Reshaping a nanobody against a bacterial YqcC-like protein

The surface this nanobody covers is mostly helical, with a loop along one edge. Tryptophans, prolines and other nonpolar residues lie there among charged and polar ones. It belongs to a bacterial YqcC-like domain-containing protein, and the sequence used may be just one domain of it.

The target: MADQHLAIAHTLRAITAEMQRQKMWQDKPPTAEQLGSKLPFCVDTLTFVQWLQWIMFPRLFVIIETASTLPNNSNMANMAEQALKSETADTEKLLALVVQLDKDINGH

The starting nanobody: QVQLQESGGGLVQAGGSLRLSCAVSGISFIPIFMYWYRQAPGKQRELVAIIIISGETAYADSAKGRFTISRDNTKNTVYLQMDNLKPEDTAVYYCNAKDVYNSYWGQGTQVTVSS

A model of the two together, with the target as the first chain:
């Protein structure tokens, strides 16, 4: 638990740094309507990188802060692979970090 | 410039209910994290509830099943509905707004639960 939560926090910091380097990190949040999507990954209202920053990161931060049980069977990597194909930036490092985050959450 | 103003506290008998409000002003963004904390005399400040920007919530064990945190994005206001109150819930309740870089606190509102 504690080691797993530390690994997740480390990977989240690395994803943040990579998103900042690629100019994908936003300072202003999406609208409340966009954030309230009922679809997986908010696919109708957010890009994948917006979903990471504004949905997944706060969710994981709360889990870590409250020492709560992590979700099982995380598989963000499949969505990341599809969503990042359309980016003009070199997304190989970001994809690798999302794969690592899945492994950290799943206990690998 | 960012100001948090709690309201809704007061004196209530055990078993009663109160609804606390926290109005957030002076910001051009939606706070990522909104918290309720409380501090009883002689005790450390403790977490009561969290609501994050997506609307997802988390609760301390002492609050689960009795308290409900919510937010109204149109009013930029966070609420804490407190039901089945007990004397041990007596405390000053604080609203806290947090983002990646900053943390802002309100002045607190007193909740007193009499037996």

Every structure here is a model, and computation, not measurement, decides whether a change helps, hurts or leaves binding alone. Residues are numbered sequentially along each chain, without an antibody numbering scheme. Swaps are always in the nanobody, and each round is made from and compared with the template, the best design so far.

Round 1 pairs S28E in CDR1 with I52Q in CDR2. Predicted affinity falls sharply. S28 has no stable contact, while I52 rests against the target's P58 and R59. A polar glutamine may suit that spot poorly, but the variant cannot be placed reliably on the target, and neither swap can be singled out.

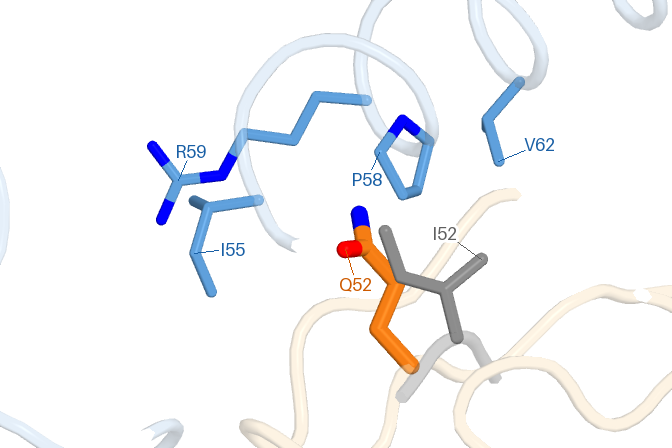
I52Q near the target's P58 and R59, with the old side chain in gray, the new one in orange and target residues in blue. Only one of the repeated predictions is pictured each time, with dashes for its possible hydrogen bonds; only those that persist from model to model count as bonds in the text.

Round 2 tries F29N and I53Y, and the design ranks far lower. In the template, the nanobody's F29 lies against the target's P29, and its I53 touches both that proline and L35. Both nonpolar contacts are altered at once, and no dependable model emerges to show which matters.

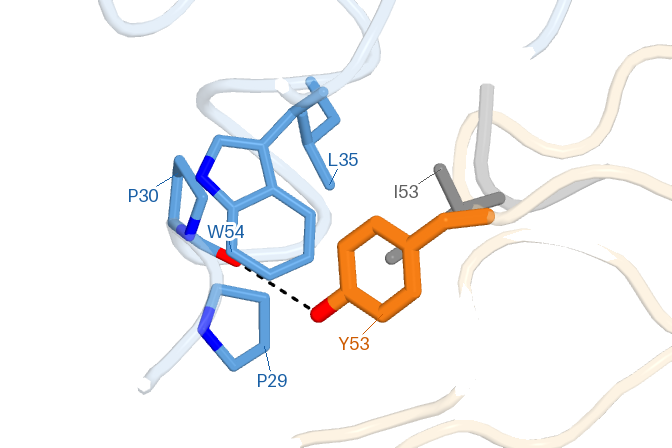
I53Y beside the target's P29, L35 and W54.

Round 3 makes I53L alone. The predicted effect is strongly negative, and the binding position is again uncertain. Leucine is as large and as greasy as isoleucine but branches farther from the backbone, so the fit against the target's P29 and L35 probably depends on shape.

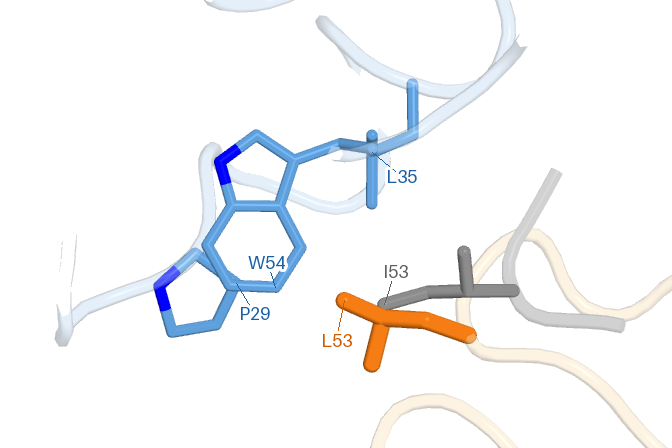
I53L with the target's P29, L35 and W54.

Round 4 brings V100F to CDR3, and predicted affinity rises greatly. The valine makes no lasting contact, whereas phenylalanine reaches the target's W25, Q53 and W54. Its broad ring plausibly covers tryptophan surface that valine is too short to reach. Next door, the nanobody's Y101 gains a hydrogen bond to W25. This becomes the template.

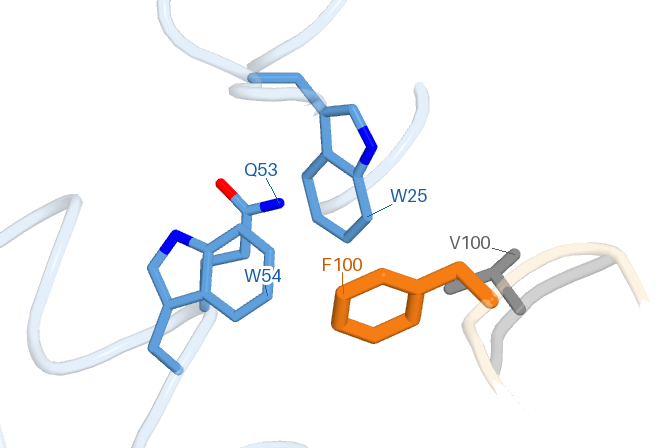
V100F among the target's W25, Q53 and W54.

Round 5 combines F29L with F100E, giving what is expected to be a weaker binder. L29 keeps the contact with the target's P29 and adds K28. E100 touches and hydrogen-bonds to the target's W25 but leaves Q53 and W54, and Y101 loses its bond to W25. Trading a ring for a charge among tryptophans is the likelier cost.

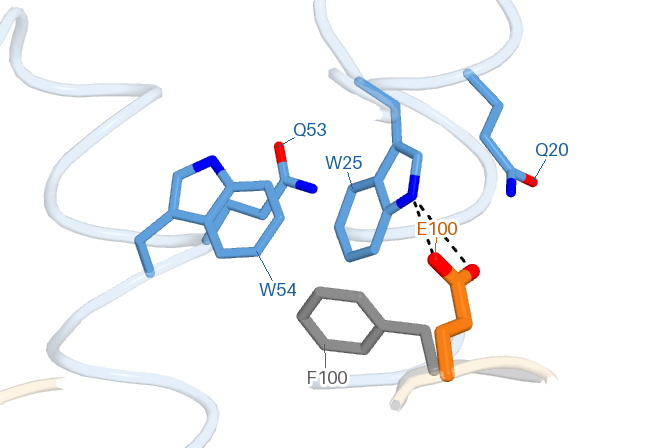
F100E near the target's Q20, W25, Q53 and W54.

In round 6, I53V and Y101R together are far inferior by the score. The shorter valine still meets the target's L35 but no longer P29. Arginine only grazes the target's D27, despite their opposite charges, where tyrosine hydrogen-bonds to both W25 and D27. Either loss could contribute.

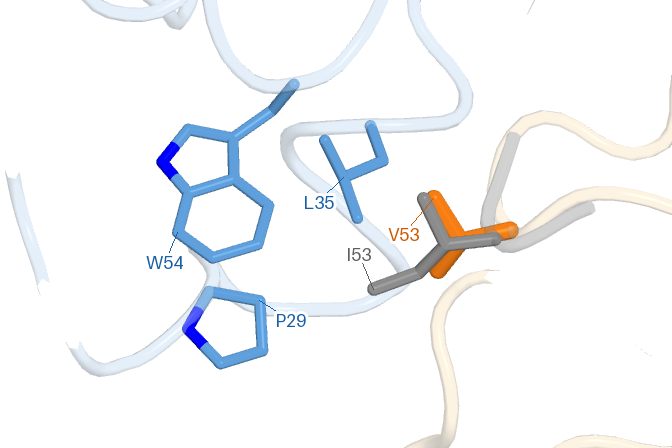
I53V beside the target's P29, L35 and W54.

Round 7 changes neighbors in CDR1, S28R and F29S, and predicted affinity stays about level. Position 28 still has no steady partner, and serine touches the target's P29 as phenylalanine does. The large ring seems dispensable here, but without a gain the template stays.

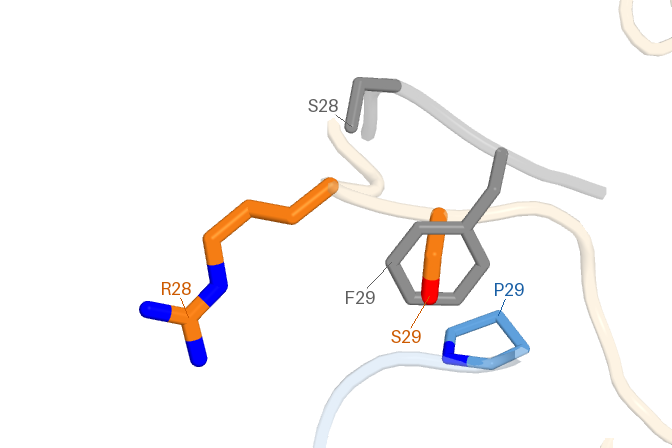
S28R and F29S near the target's P29.

Round 8 is Y101W, which ranks lower. Tryptophan leans on the target's W25 but reproduces neither of tyrosine's hydrogen bonds, to W25 or D27. Extra aromatic surface apparently cannot make up for them.

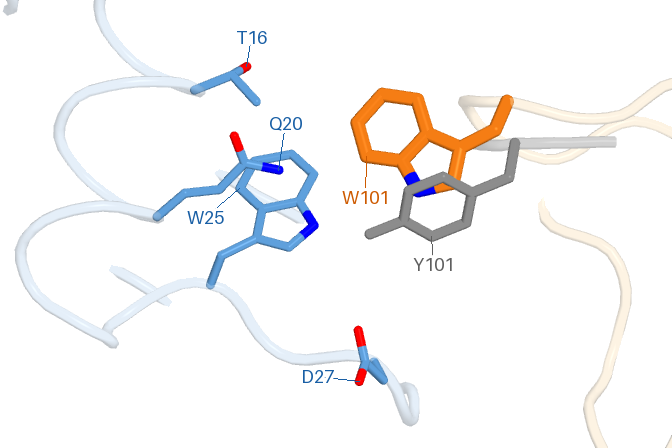
Y101W with the target's T16, Q20, W25 and D27.

Round 9 adds a hydroxyl through F100Y, and the predicted effect is roughly neutral. Tyrosine keeps the target's W25 and Q53, exchanges W54 for F57 and F61, and hydrogen-bonds to the backbone of Q53. The nanobody's Y101 also gains a bond to the target's Q20. The new bonds may only repay the cost of taking polar groups out of water. F100 stays.

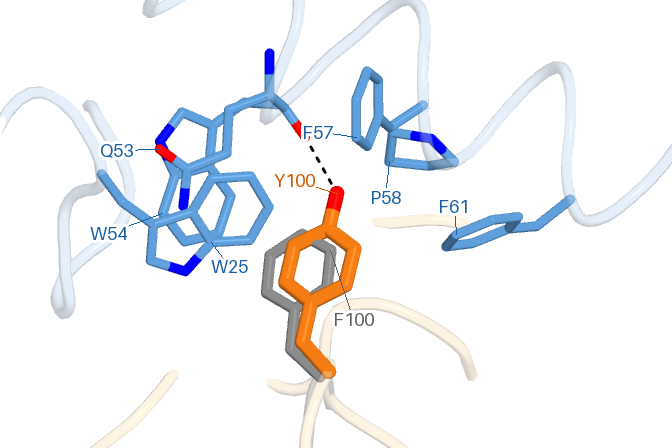
F100Y among the target's W25, Q53, W54, F57 and F61.

Round 10 removes a hydroxyl through Y101F, and predicted affinity falls. The hydrogen bonds to the target's W25 and D27 disappear, leaving a ring that just brushes Q20 and W25. Since nothing else is swapped, the hydroxyl looks like a real part of tyrosine's value.

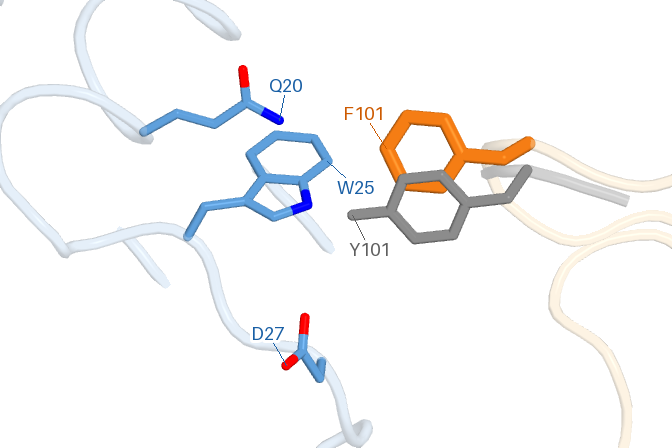
Y101F near the target's Q20, W25 and D27.

Round 11 repeats Y101F alongside F33Y in CDR1. This design is also inferior by the score. Y33 covers the same target residues as F33, namely P58, F61 and V62, while F101 again lacks the hydrogen bonds. Y101F could account for the drop, and F33Y does not rescue it.

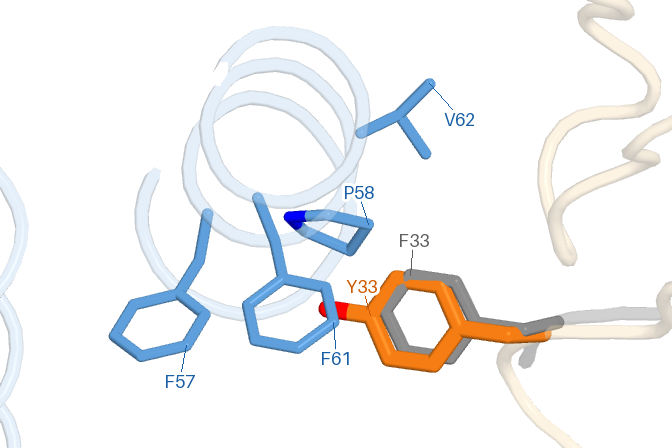
F33Y against the target's F57, P58, F61 and V62.

Round 12 pairs F33V with I50P in CDR2, and the result is expected to be a stronger binder. Valine keeps the target's P58 and V62 but lets go of F61, and proline retains isoleucine's contact with V62. Elsewhere the nanobody's I32 picks up F61, its Y35 reaches V62 and its framework L47 meets T66, while its F29 leaves the target's P29. Smaller side chains may let the nanobody settle differently against the helix. Both swaps enter the template, with the credit undivided.

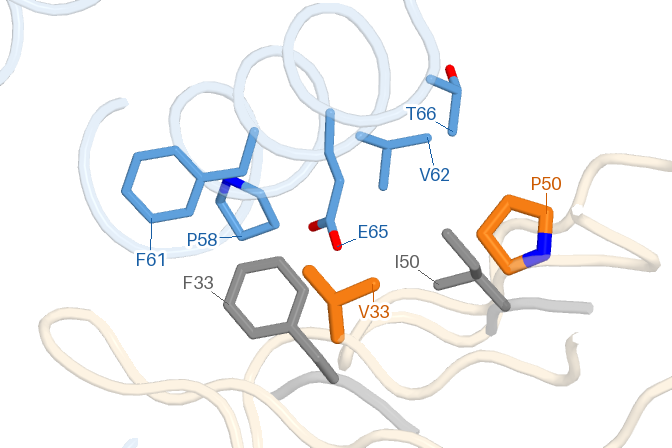
F33V and I50P facing the target's P58, F61, V62, E65 and T66.

Round 13 makes I52T and, in CDR3, D99Y. Predicted affinity rises. Threonine, branched like isoleucine, preserves the contact with the target's P58. Where aspartate hardly reaches the target's F61, tyrosine lies against W54 and hydrogen-bonds to the backbone of D27. The nanobody's Y101 now sits on the target's R13 and bonds to T16 and the backbone of L12.

Some packing is lost, between the nanobody's Y35, E56 and F100 and the target's V62, R59 and F61 respectively. The added ring is a plausible source of the gain, though it is not tested alone. Both swaps are carried forward.

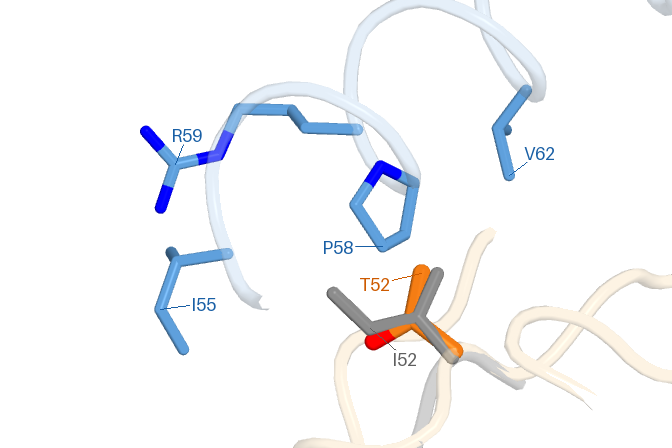
I52T near the target's I55, P58, R59 and V62.

Round 14, I30L with T52D, ranks far lower. Position 30 moves from the target's P29 to A32, and aspartate loses threonine's hold on P58. The pose shifts: the nanobody's P31 gains the target's P29 and W54, and its P50 gains T66, but its I32 comes away from W54, P58 and F61. Uncovering this nonpolar patch probably hurts, whichever swap causes it.

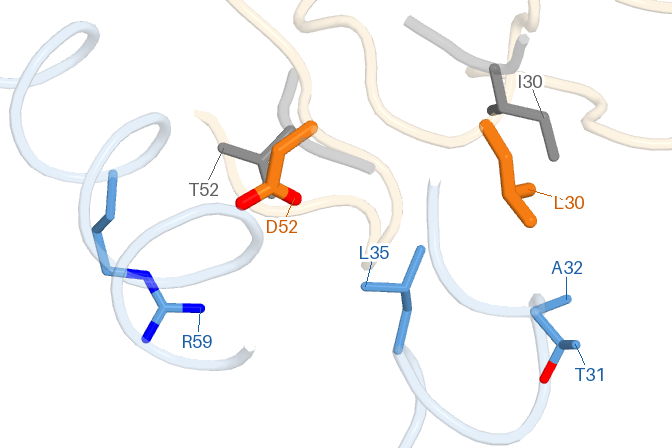
I30L and T52D near the target's T31, A32, L35 and R59, with the old binder laid onto the new pose.

Round 15 is Y101P, and the predicted effect is strongly negative. Tyrosine lies across the target's R13, T16 and F61 and hydrogen-bonds to T16 and the L12 backbone, whereas proline scarcely meets R13. The nanobody's F100 shifts toward the vacated site, abandoning the target's W25 and Q53, and its I53 loses L35. Removing the ring and constraining the backbone seem to disturb the neighbors too.

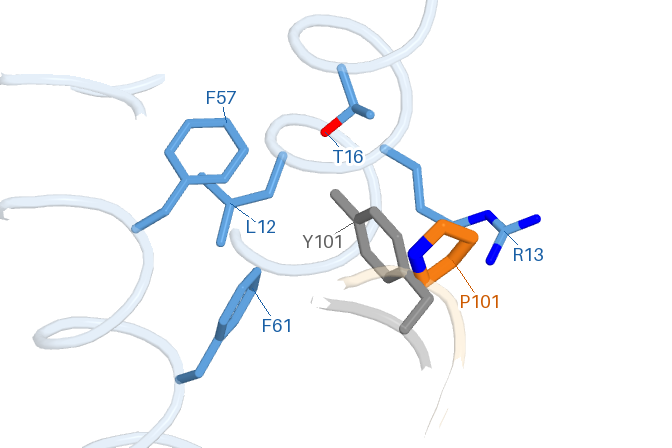
Y101P with the target's L12, R13, T16, F57 and F61.

Round 16 combines F100L and Y101F. Predicted affinity falls steeply. Of the target's W25, Q53, W54 and F57, all touched by F100, leucine keeps only W25. F101 rests on the target's L12, R13 and F61 without hydrogen bonds. The nanobody's Y99 also loses its bond to D27, and its I53 parts from L35. Nonpolar character alone appears insufficient for this pair of positions.

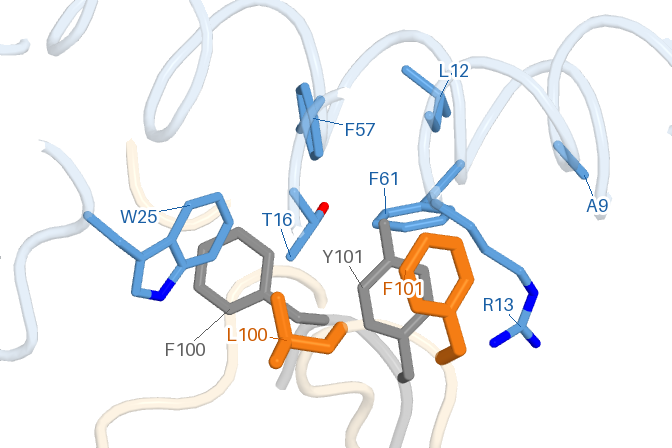
F100L and Y101F among the target's L12, R13, T16, W25, F57 and F61.

Round 17 tries K98F and F100I, and this is expected to be a much weaker binder. In the template, K98 lies along the target's F61 and F100 occupies the site by W25 and W54. Losing the ring at 100 would fit earlier rounds, but no trustworthy pose is found, so contacts cannot explain the result.

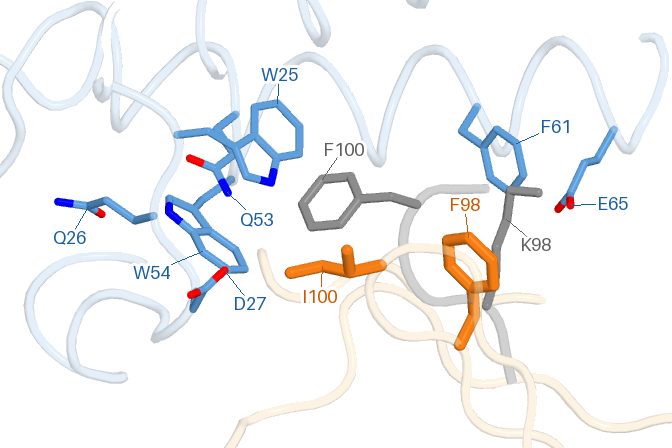
K98F and F100I near the target's W25, Q53, W54, F61 and E65.

Round 18 makes V33G and Y99H, and the design ranks about the same. Glycine gives up the target's P58 and V62, although the nanobody's Y35 regains V62. Histidine stays on the target's W54 without the bond to D27, and the nanobody's K98 leaves F61. The contacts do not show why these losses cost so little. The template is unchanged.

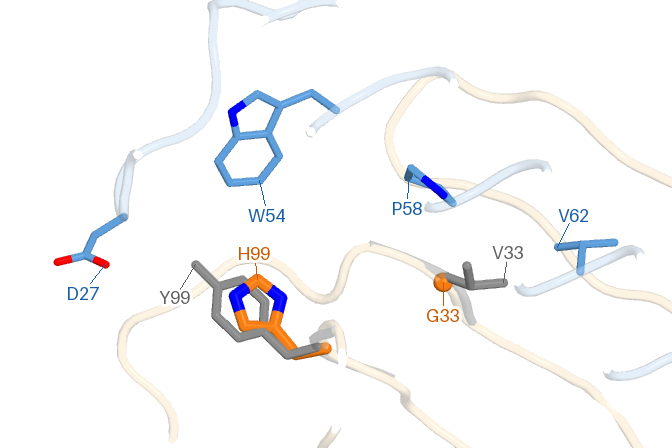
V33G and Y99H with the target's D27, W54, P58 and V62.

The best design overall is the one from round 13, carrying F33V, I50P, I52T, D99Y and V100F. It ranks far higher than the starting nanobody, and its interface is modelled with confidence.

Its sequence: QVQLQESGGGLVQAGGSLRLSCAVSGISFIPIVMYWYRQAPGKQRELVAPITISGETAYADSAKGRFTISRDNTKNTVYLQMDNLKPEDTAVYYCNAKYFYNSYWGQGTQVTVSS

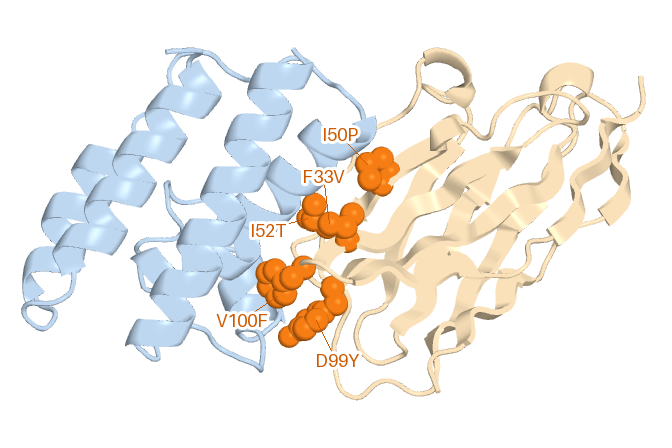
The final complex, with the target in pale blue, the nanobody in pale orange and side chains that differ from the start as orange spheres.

The predictions favor a binder with a run of rings in CDR3. Position 100 suits phenylalanine or tyrosine against the target's W25 and Q53 and the nearby aromatics. Position 101 prefers tyrosine, which combines packing with hydrogen bonds, in the final model to the target's T16 and L12 backbone. At 99, tyrosine covers the target's W54, and histidine may serve too.

In the other loops, the predictions favor keeping I53 against the target's P29, L35 and W54, and I32 over its W54, P58 and F61. Compact V33, P50 and T52 suit the helix bearing the target's P58 and V62, though each arrived in a paired swap. The nanobody's Y37 hydrogen-bonds to the target's E65 and its E56 forms a salt bridge with R59, but neither is tested. Positions 28 and 29 appear tolerant.

The clearest things to avoid, by these predictions, are replacing Y101 and altering I53, even to leucine. Designs with glutamate, leucine or isoleucine at 100, or glutamine or aspartate at 52, also rank lower, though always with a second swap that may share the blame.